# Nanobody changes at the surface of YhcF

The target was the GntR-family DNA-binding transcriptional regulator YhcF, from the Terrabacteria group.

Target sequence: MLDLDGDLPIYQQIRDQVVAAIATGELAAGDALPSTRQLGADLAINFHTVSKAYDLLRSEGLIRINRKSGAVVRRDPNSGPVEAGIVDGWRIRLRALLAEAVAHGMSEADIRSHVESESRELRTTERAPR

Starting nanobody, numbered sequentially along the chain: QVQLQESGGGLVQAGGSLRLSCKASGITSSLAFNTWYRQAPGKERELVALIDRDGDTSTVDSVKGRFTISRDNVQNTVYLEMNNLKPEDTAVYYCNAFSLKRYENYWGQGTQVTVSS

The predicted pose of the binder on its target:
Amino acid sequence: MLDLDGDLPIYQQIRDQVVAAIATGELAAGDALPSTRQLGADLAINFHTVSKAYDLLRSEGLIRINRKSGAVVRRDPNSGPVEAGIVDGWRIRLRALLAEAVAHGMSEADIRSHVESESRELRTTERAPR
Amino acid sequence: QVQLQESGGGLVQAGGSLRLSCKASGITSSLAFNTWYRQAPGKERELVALIDRDGDTSTVDSVKGRFTISRDNVQNTVYLEMNNLKPEDTAVYYCNAFSLKRYENYWGQGTQVTVSS
């Protein structure tokens, strides 16, 4: 039961929250995620919904699935260079977002300013300032 | 840890409205989800509405269009606006917060909502 009129599907919300936790350092490579059944029970949702979120994360290279225990974080910002193919996929999604901004009349300067601000916030959340 | 305190429950006639509040205290920065659940007598607890850290929401079909979850990040308070209440909405309503980092659920004490016909 995930149907939304303008809301985000729960599997997308789960995927997005795990990605954000990895980006901010709340989760690190090697950290275990709860099993799909356990998280489903904890959130009172169908475990297939959690499984769909985890499948997205796995296909994106951010987690791997252990046979018995569920998912483990595979990469974090400290895991070295971006793997082949990731930038291409990311660039496609970025272009879609930029097109929305341009279509609504945002200037190049505004777009650059927002990207800089959002990127800075990800690096400073849950981490000590330099 | 996180402590949650619900308020706003009570007795209301069918068709009426209530606004539940869930005030959070403690360290809330690692919370991924805030959720309202309800439990009617003799029934299992069920999810009603959920809001994530980015403000995206999900609401179950049985209350869609009637109930709205929202959050005030300055006051650390999550709300459930309940409109057009029906006797079948009678239950104890619980707020919940979930931390992915700690893999922990935090629960409020519950607040009774009773809808008279």

All structures and binding effects were computed rather than measured, with each mutant judged by a model's score for its interface.

## CDR2 and CDR3 on the target helices

Mutant 1 combined D52R and Y103T. In CDR2, D52 had hydrogen-bonded to target Q13 and rested on Q17, while Y103 in CDR3 lay against target P34, Q38 and D42 and hydrogen-bonded to D42. Predicted binding was greatly reduced from the start, and no reliable pose emerged. Arginine may have been too long for the glutamine site, or threonine too short to replace the ring.

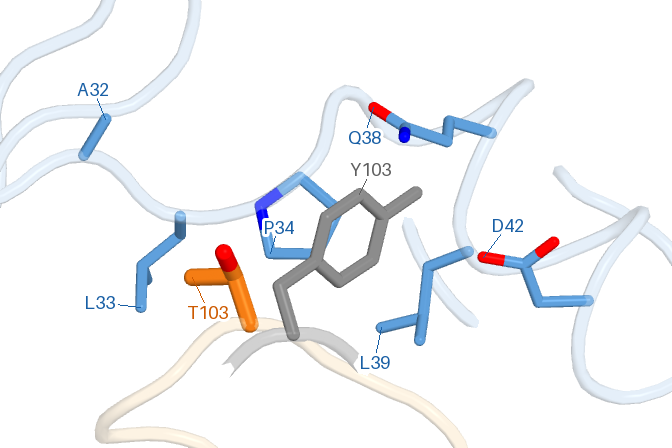
Y103T near target P34, Q38, L39 and D42, with the old side chain gray, the new one orange and target residues blue. Here and below, any dashes link polar atoms that lie close in one sampled model; a bond that most other predictions lack is treated as absent in the text.

Mutant 2 carried S29A, T57P and L100R. S29 in CDR1 had grazed target E26, T57 in CDR2 had hydrogen-bonded to target D7, and L100 in CDR3 had sat on target Q17 and V18. The modelled interaction became far weaker, with no dependable placement. A charge beside nonpolar V18 was one plausible cause, and proline's constraint on the backbone another.

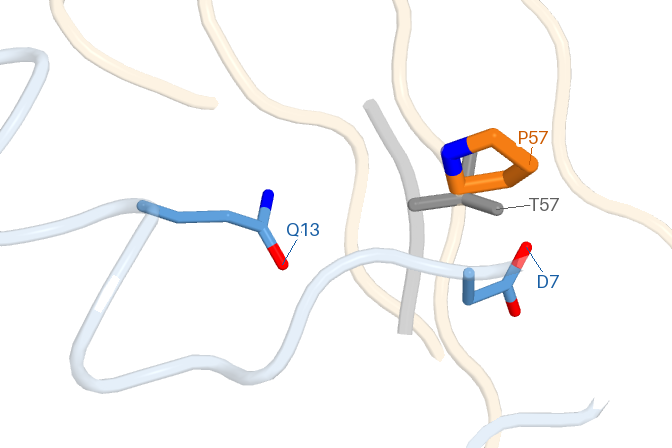
T57P laid onto the earlier pose, near target D7 and Q13.

Mutant 3 altered CDR3 through F98A, L100T and K101R. F98 had covered target L39, D42 and L43, L100 had met Q17 and V18, and K101 had leaned on E26. This mutant was far inferior by the score and could not be positioned with confidence. Shrinking two hydrophobic side chains together probably removed much of the buried surface.

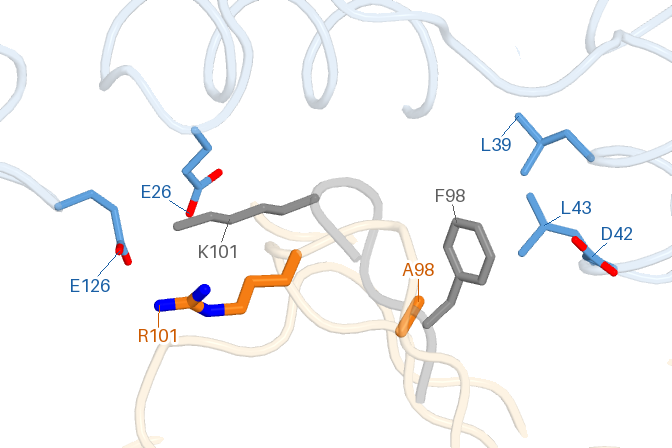
F98A and K101R laid onto the earlier pose, near target E26, L39, D42 and L43.

## Around target L8, Q13 and D42

Mutant 4 paired D56L with S58A in CDR2. D56 had touched target L8 and Q13, bonding to Q13 through its own backbone. S58 had hydrogen-bonded to the target L8 backbone and contacted I10. The pair was predicted to impair binding. A58 still met target I10, but L56 only brushed Q13. Binder D52, D54 and T57 lost their hydrogen bonds to target Q13, Q17 and D7, respectively, although the T57 backbone gained one to Q13. Alanine has no hydroxyl to offer L8, which may have helped loosen the loop.

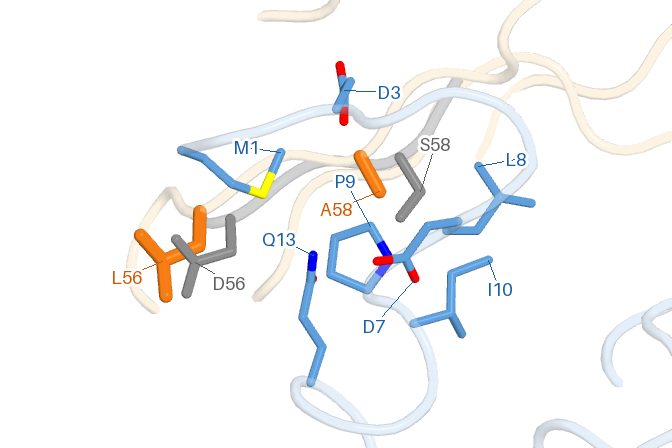
S58A and D56L near target D7, L8, I10 and Q13.

Mutant 5 brought together D52T, D56Y and N105Q. D52 had engaged target Q13 and Q17, D56 had lain against L8 and Q13, and N105 in CDR3 had barely reached D42. Predicted binding fell sharply, leaving no trustworthy pose. Losing the D52 carboxylate was a possible cause, though the changes could not be separated.

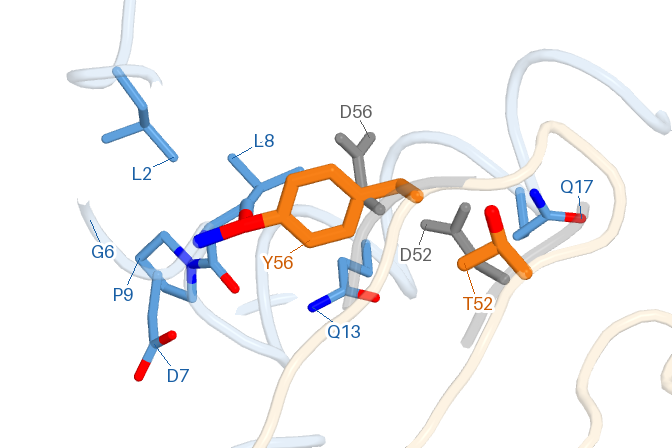
D56Y and D52T near target L8, Q13 and Q17.

In mutant 6, D54N replaced a CDR2 hydrogen-bond partner of target Q17, and Y103M replaced the ring lying on target P34, Q38 and D42. Predicted binding was essentially unchanged, and the starting design remained the running best. N54 only skimmed target D16 and Q17, and M103 kept just the P34 contact. The lost hydrogen bonds therefore seemed dispensable in this setting.

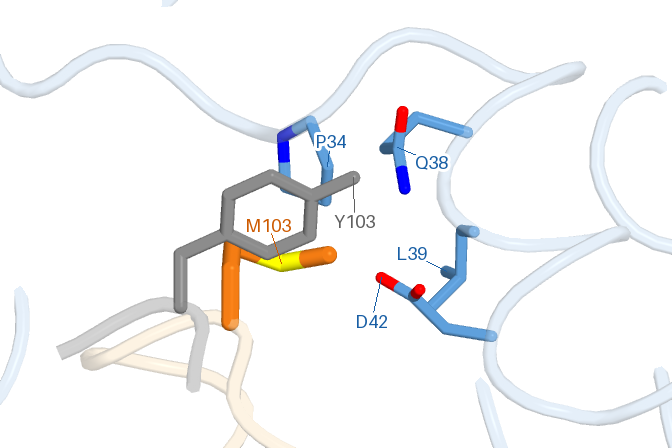
Y103M near target P34, Q38, L39 and D42.

Mutant 7 combined R53K and S58R in CDR2. R53 had formed a salt bridge with target E26, and S58 had bonded to the L8 backbone beside I10. The modelled interaction was much weaker, and the pose was uncertain. Since lysine preserved the charge at 53, crowding by arginine at 58 seemed the likelier cause.

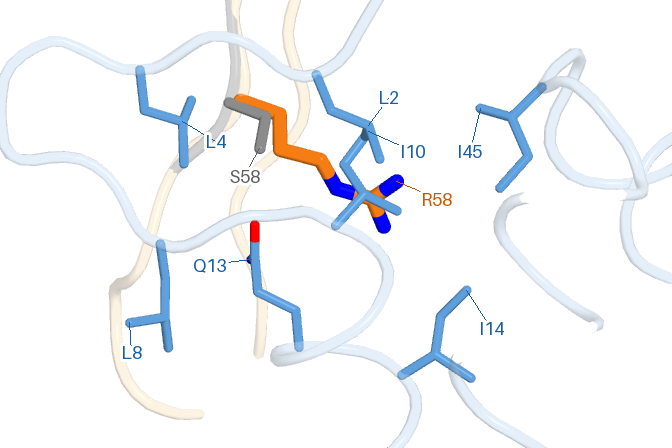
S58R laid onto the earlier pose, near target L8, I10 and Q13.

Mutant 8 carried S58N, R102G and N105Q. S58 had contacted target L8 and I10, R102 in CDR3 had no stable partner, and N105 had grazed target D42. Predicted binding improved, and all three changes entered the running best. N58 kept the bond to the target L8 backbone, added one to Q13 and touched L4. Q105 settled against target D42, while G102 stayed out of contact. Binder L50 and N73 also picked up target I10 and P129, and K101 formed a salt bridge with target D31, though F33 lost target L43. An amide able to bridge L8 and Q13 plausibly helped, but its share was not isolated.

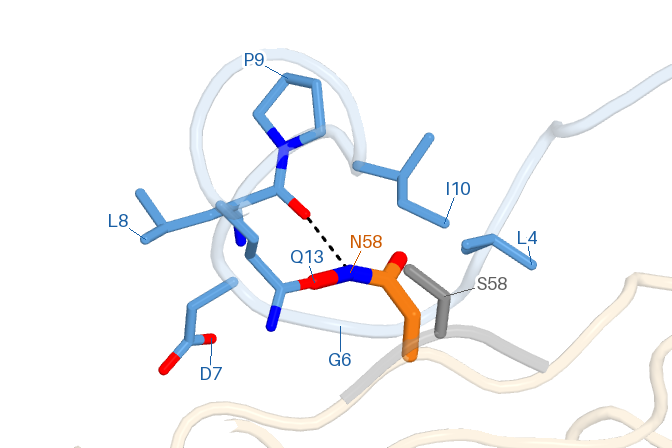
S58N near target L4, L8, I10 and Q13.

## CDR1 and CDR2 along target Q13, Q17 and E26

Mutant 9 paired S30R with R53G. S30 in CDR1 had scarcely touched target E26. R53 had held the salt bridge to E26 and, in the running best, also contacted R127, P129 and R130 in the target's tail. The modelled interaction got stronger, so both changes were kept. R30 hydrogen-bonded to target Q17, lay against E26 and bonded to it through its own backbone. The G53 backbone bonded to target Q17, and binder K64 gained a salt bridge with target D7. The recently gained contacts of binder L50, N73 and K101 disappeared. Direct bonds to the helix at Q17 may have been worth more than contacts with a probably mobile tail.

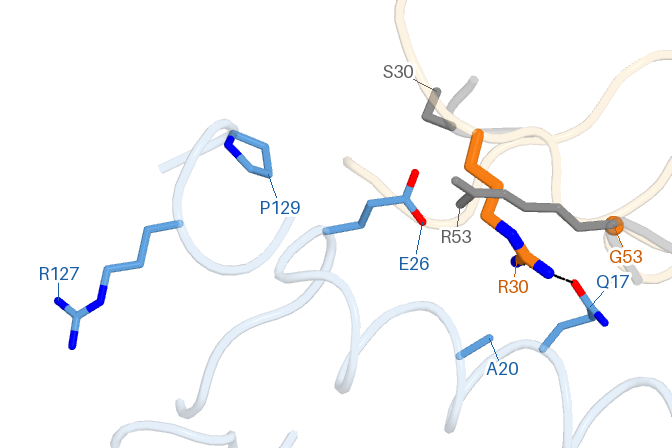
R53G and S30R near target Q17, E26, R127 and P129.

Mutant 10 introduced D52Q, N58T and K101F. D52 had been hydrogen-bonding to target Q13 and Q17, N58 had bonded to the L8 backbone between D7 and I10, and K101 had only brushed E26. The result was far inferior by the score, without a credible pose. Changing the length and shape of both CDR2 side chains may have broken their hydrogen-bond geometry.

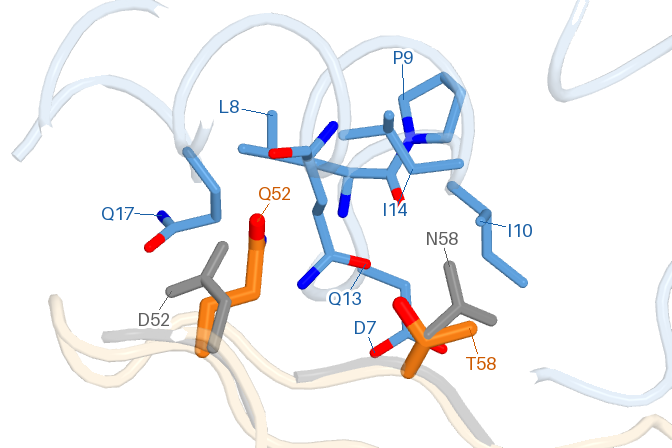
N58T and D52Q laid onto the earlier pose, near target L8, I10, Q13 and Q17.

Mutant 11 combined N34T and D56Y. N34 in CDR1 had no lasting target contact, while D56 had touched target L8 and bonded to Q13 through its backbone. These changes were predicted to improve binding and joined the running best. T34 made no steady contact either, but Y56 lay across target L8 and Q13 and retained the backbone bond. The pose shifted, bringing binder F33 onto target I10 and framework L47 onto target L43 and A44. Binder R30 and Y37 lost their packing on target E26 and L43, and D52 lost its bond to target Q17. The broad ring probably covered this site better than aspartate, although T34 could have acted indirectly. D56Y had also been in mutant 5, suggesting that D52T or the different background caused that loss.

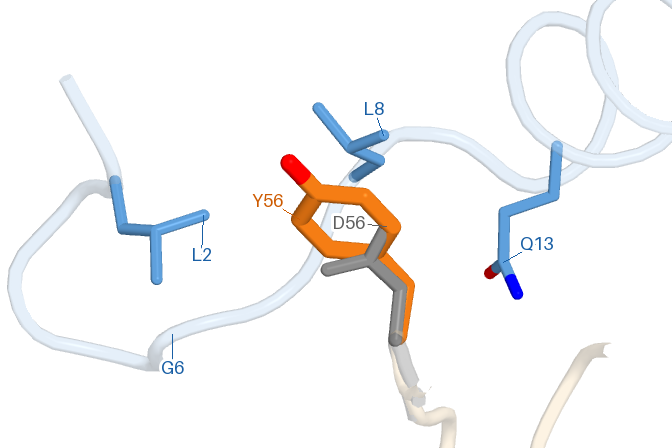
D56Y near target L2, G6, L8 and Q13.

Mutant 12 carried T28E and N58F. T28 in CDR1 had no regular partner, whereas N58 had hydrogen-bonded to the target L8 backbone and Q13. Predicted binding was reduced. E28 remained out of contact, and F58 rested on target I10 without either bond. Binder Y37 took over target L43 and A44 from L47, and F33 lost target I10. Nonpolar contact at 58 apparently could not replace the amide's bonds.

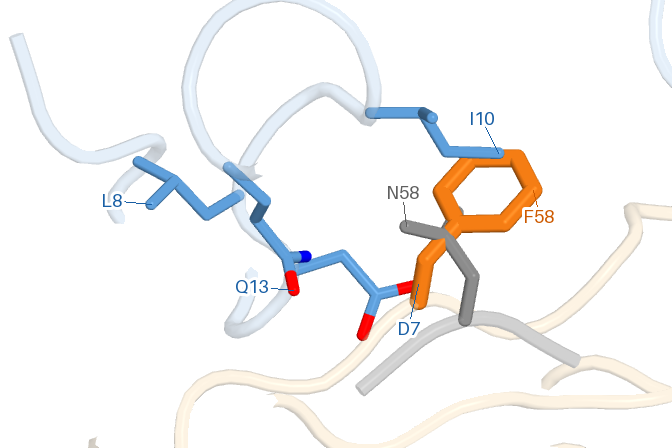
N58F near target D7, L8, I10 and Q13.

## The hydrophobic face and its polar rim

Mutant 13 paired S29F with F98G. S29 had lightly touched target E26, and F98 had covered target L39 and L43. The modelled interaction weakened drastically, and no convincing pose was found. As with F98A, removing the ring probably left these leucines uncovered, though neither change was tested alone.

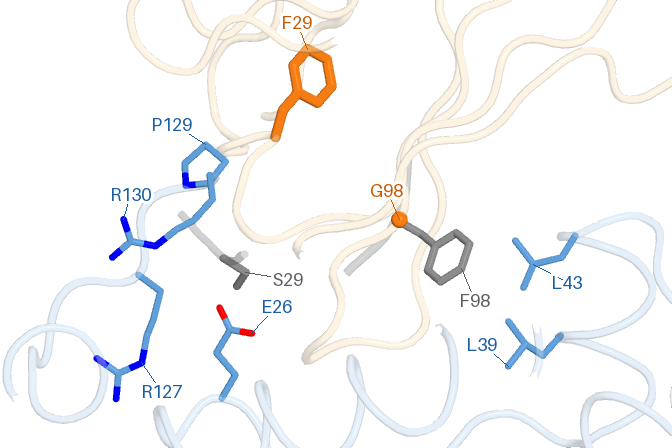
F98G and S29F laid onto the earlier pose, near target E26, L39 and L43.

Mutant 14 combined A32F, Y56E and Q105D. A32 in CDR1 had sat against target Q17, Y56 had spanned L8 and Q13, and Q105 had hydrogen-bonded to D42. Predicted binding was greatly reduced. In a shifted pose, F32 found no steady partner, E56 kept only its backbone bond to target Q13, and D105 lay close to the like-charged target D42. Binder L47 again gave way to Y37 at target L43. Charge repulsion, lost ring packing and excess bulk at 32 could each have contributed.

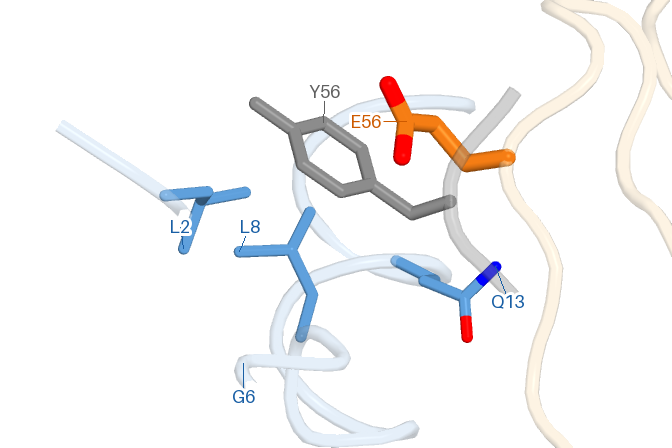
Y56E near target L2, G6, L8 and Q13.

Mutant 15 made the CDR2 changes G53P and T57S. The G53 backbone had bonded to target Q17, and T57 had skimmed D7 and Q13. The score was about level with the running best, and neither change was kept. P53 rested on target Q17, and S57 formed a backbone-to-backbone bond with target D7. Binder L100 gained target P34, while A32, F33 and D52 lost packing on target Q17, I10 and Q13. The gains and losses appeared to cancel.

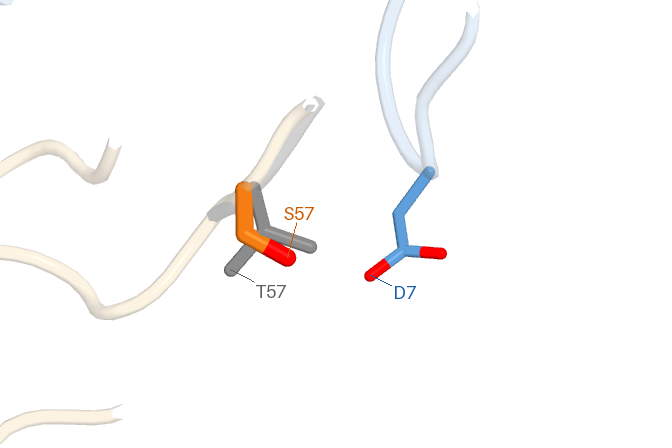
T57S near target D7.

Mutant 16 carried S29G and K101L. Both old residues had met target E26, S29 faintly and K101 more closely. The pair was predicted to impair binding severely. G29 had no steady contact, and L101 hardly reached target E26. As the pose moved, binder R30 lost its backbone bond to target E26, F33 left target I10 and L47 left target L43. Removing a positive charge near the glutamate, or making CDR1 more flexible, may have unsettled this edge.

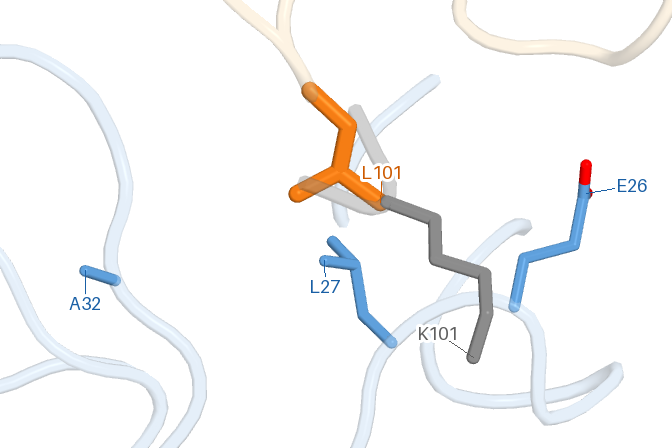
K101L near target E26, L27 and A32.

Mutant 17 combined T28V, L50Y and D54G. T28 had no stable contact, L50 in CDR2 had touched target I10, and D54 had hydrogen-bonded to target Q17. The modelled interaction was much weaker. V28 stayed out of contact, Y50 still met target I10, and G54 barely reached target Q17. Binder L100 gained target P34, but A32 lost target Q17 and D52 lost its hold on target Q13. Because mutant 6 had tolerated losing the D54 bond, tyrosine's bulk or glycine's flexibility was a likelier cause.

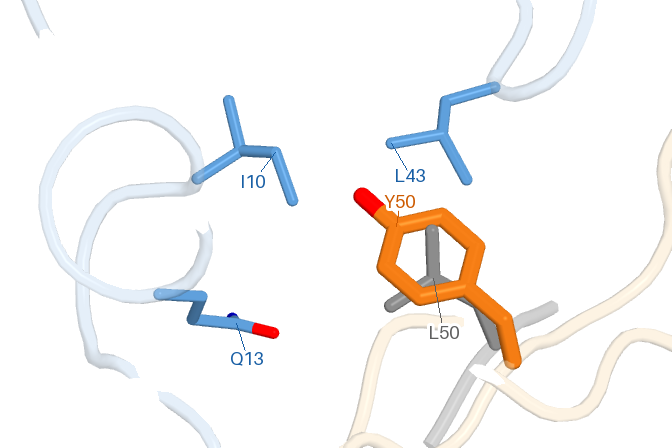
L50Y near target I10, Q13 and L43.

## The whole interface

Mutant 11 was the best design overall, carrying S30R, N34T, R53G, D56Y, S58N, R102G and N105Q. Its predicted binding was far stronger than that of the start, and its interface was modelled with confidence.

Final sequence: QVQLQESGGGLVQAGGSLRLSCKASGITSRLAFTTWYRQAPGKERELVALIDGDGYTNTVDSVKGRFTISRDNVQNTVYLEMNNLKPEDTAVYYCNAFSLKGYEQYWGQGTQVTVSS

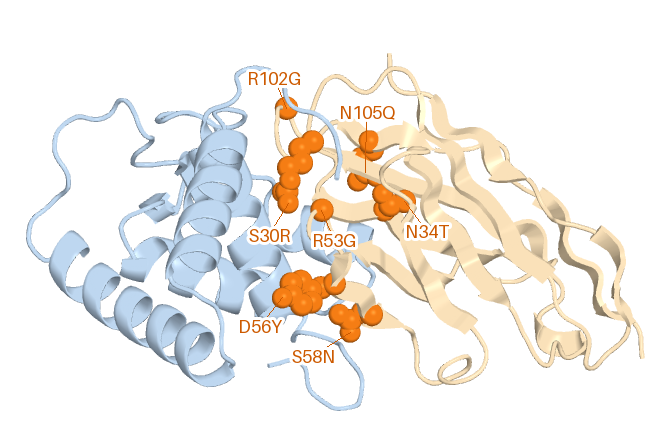
The final complex, with the target pale blue, the binder pale orange and side chains that differ from the start as orange spheres.

The predictions favored large hydrophobic side chains over the target's helical face: binder F33 on target I10, I14 and L43, F98 on target L39 and L43, and L100 on target V18, A21 and L27. Binder L47 and L50 extended this cover. Target Q13 and Q17 were best served by hydrogen bonds from binder R30, D52, D54 and N58 and from the backbones of G53 and Y56. The preferred combination had a compact amide at binder position 58 reaching the target L8 backbone, an aromatic ring at 56 and a small residue at 32. At the acidic rim, it placed binder K101 by target E26, K64 by target D5, and the neutral donors Y103 and Q105 by target D42.

The predictions argued against shrinking F98, making L100 polar or charged, replacing D52, adding bulk at binder positions 32, 50 or 58, removing the charge at 101, and placing an acid beside target D42. Each of these was tested alongside other changes, so the individual preferences remain inferences.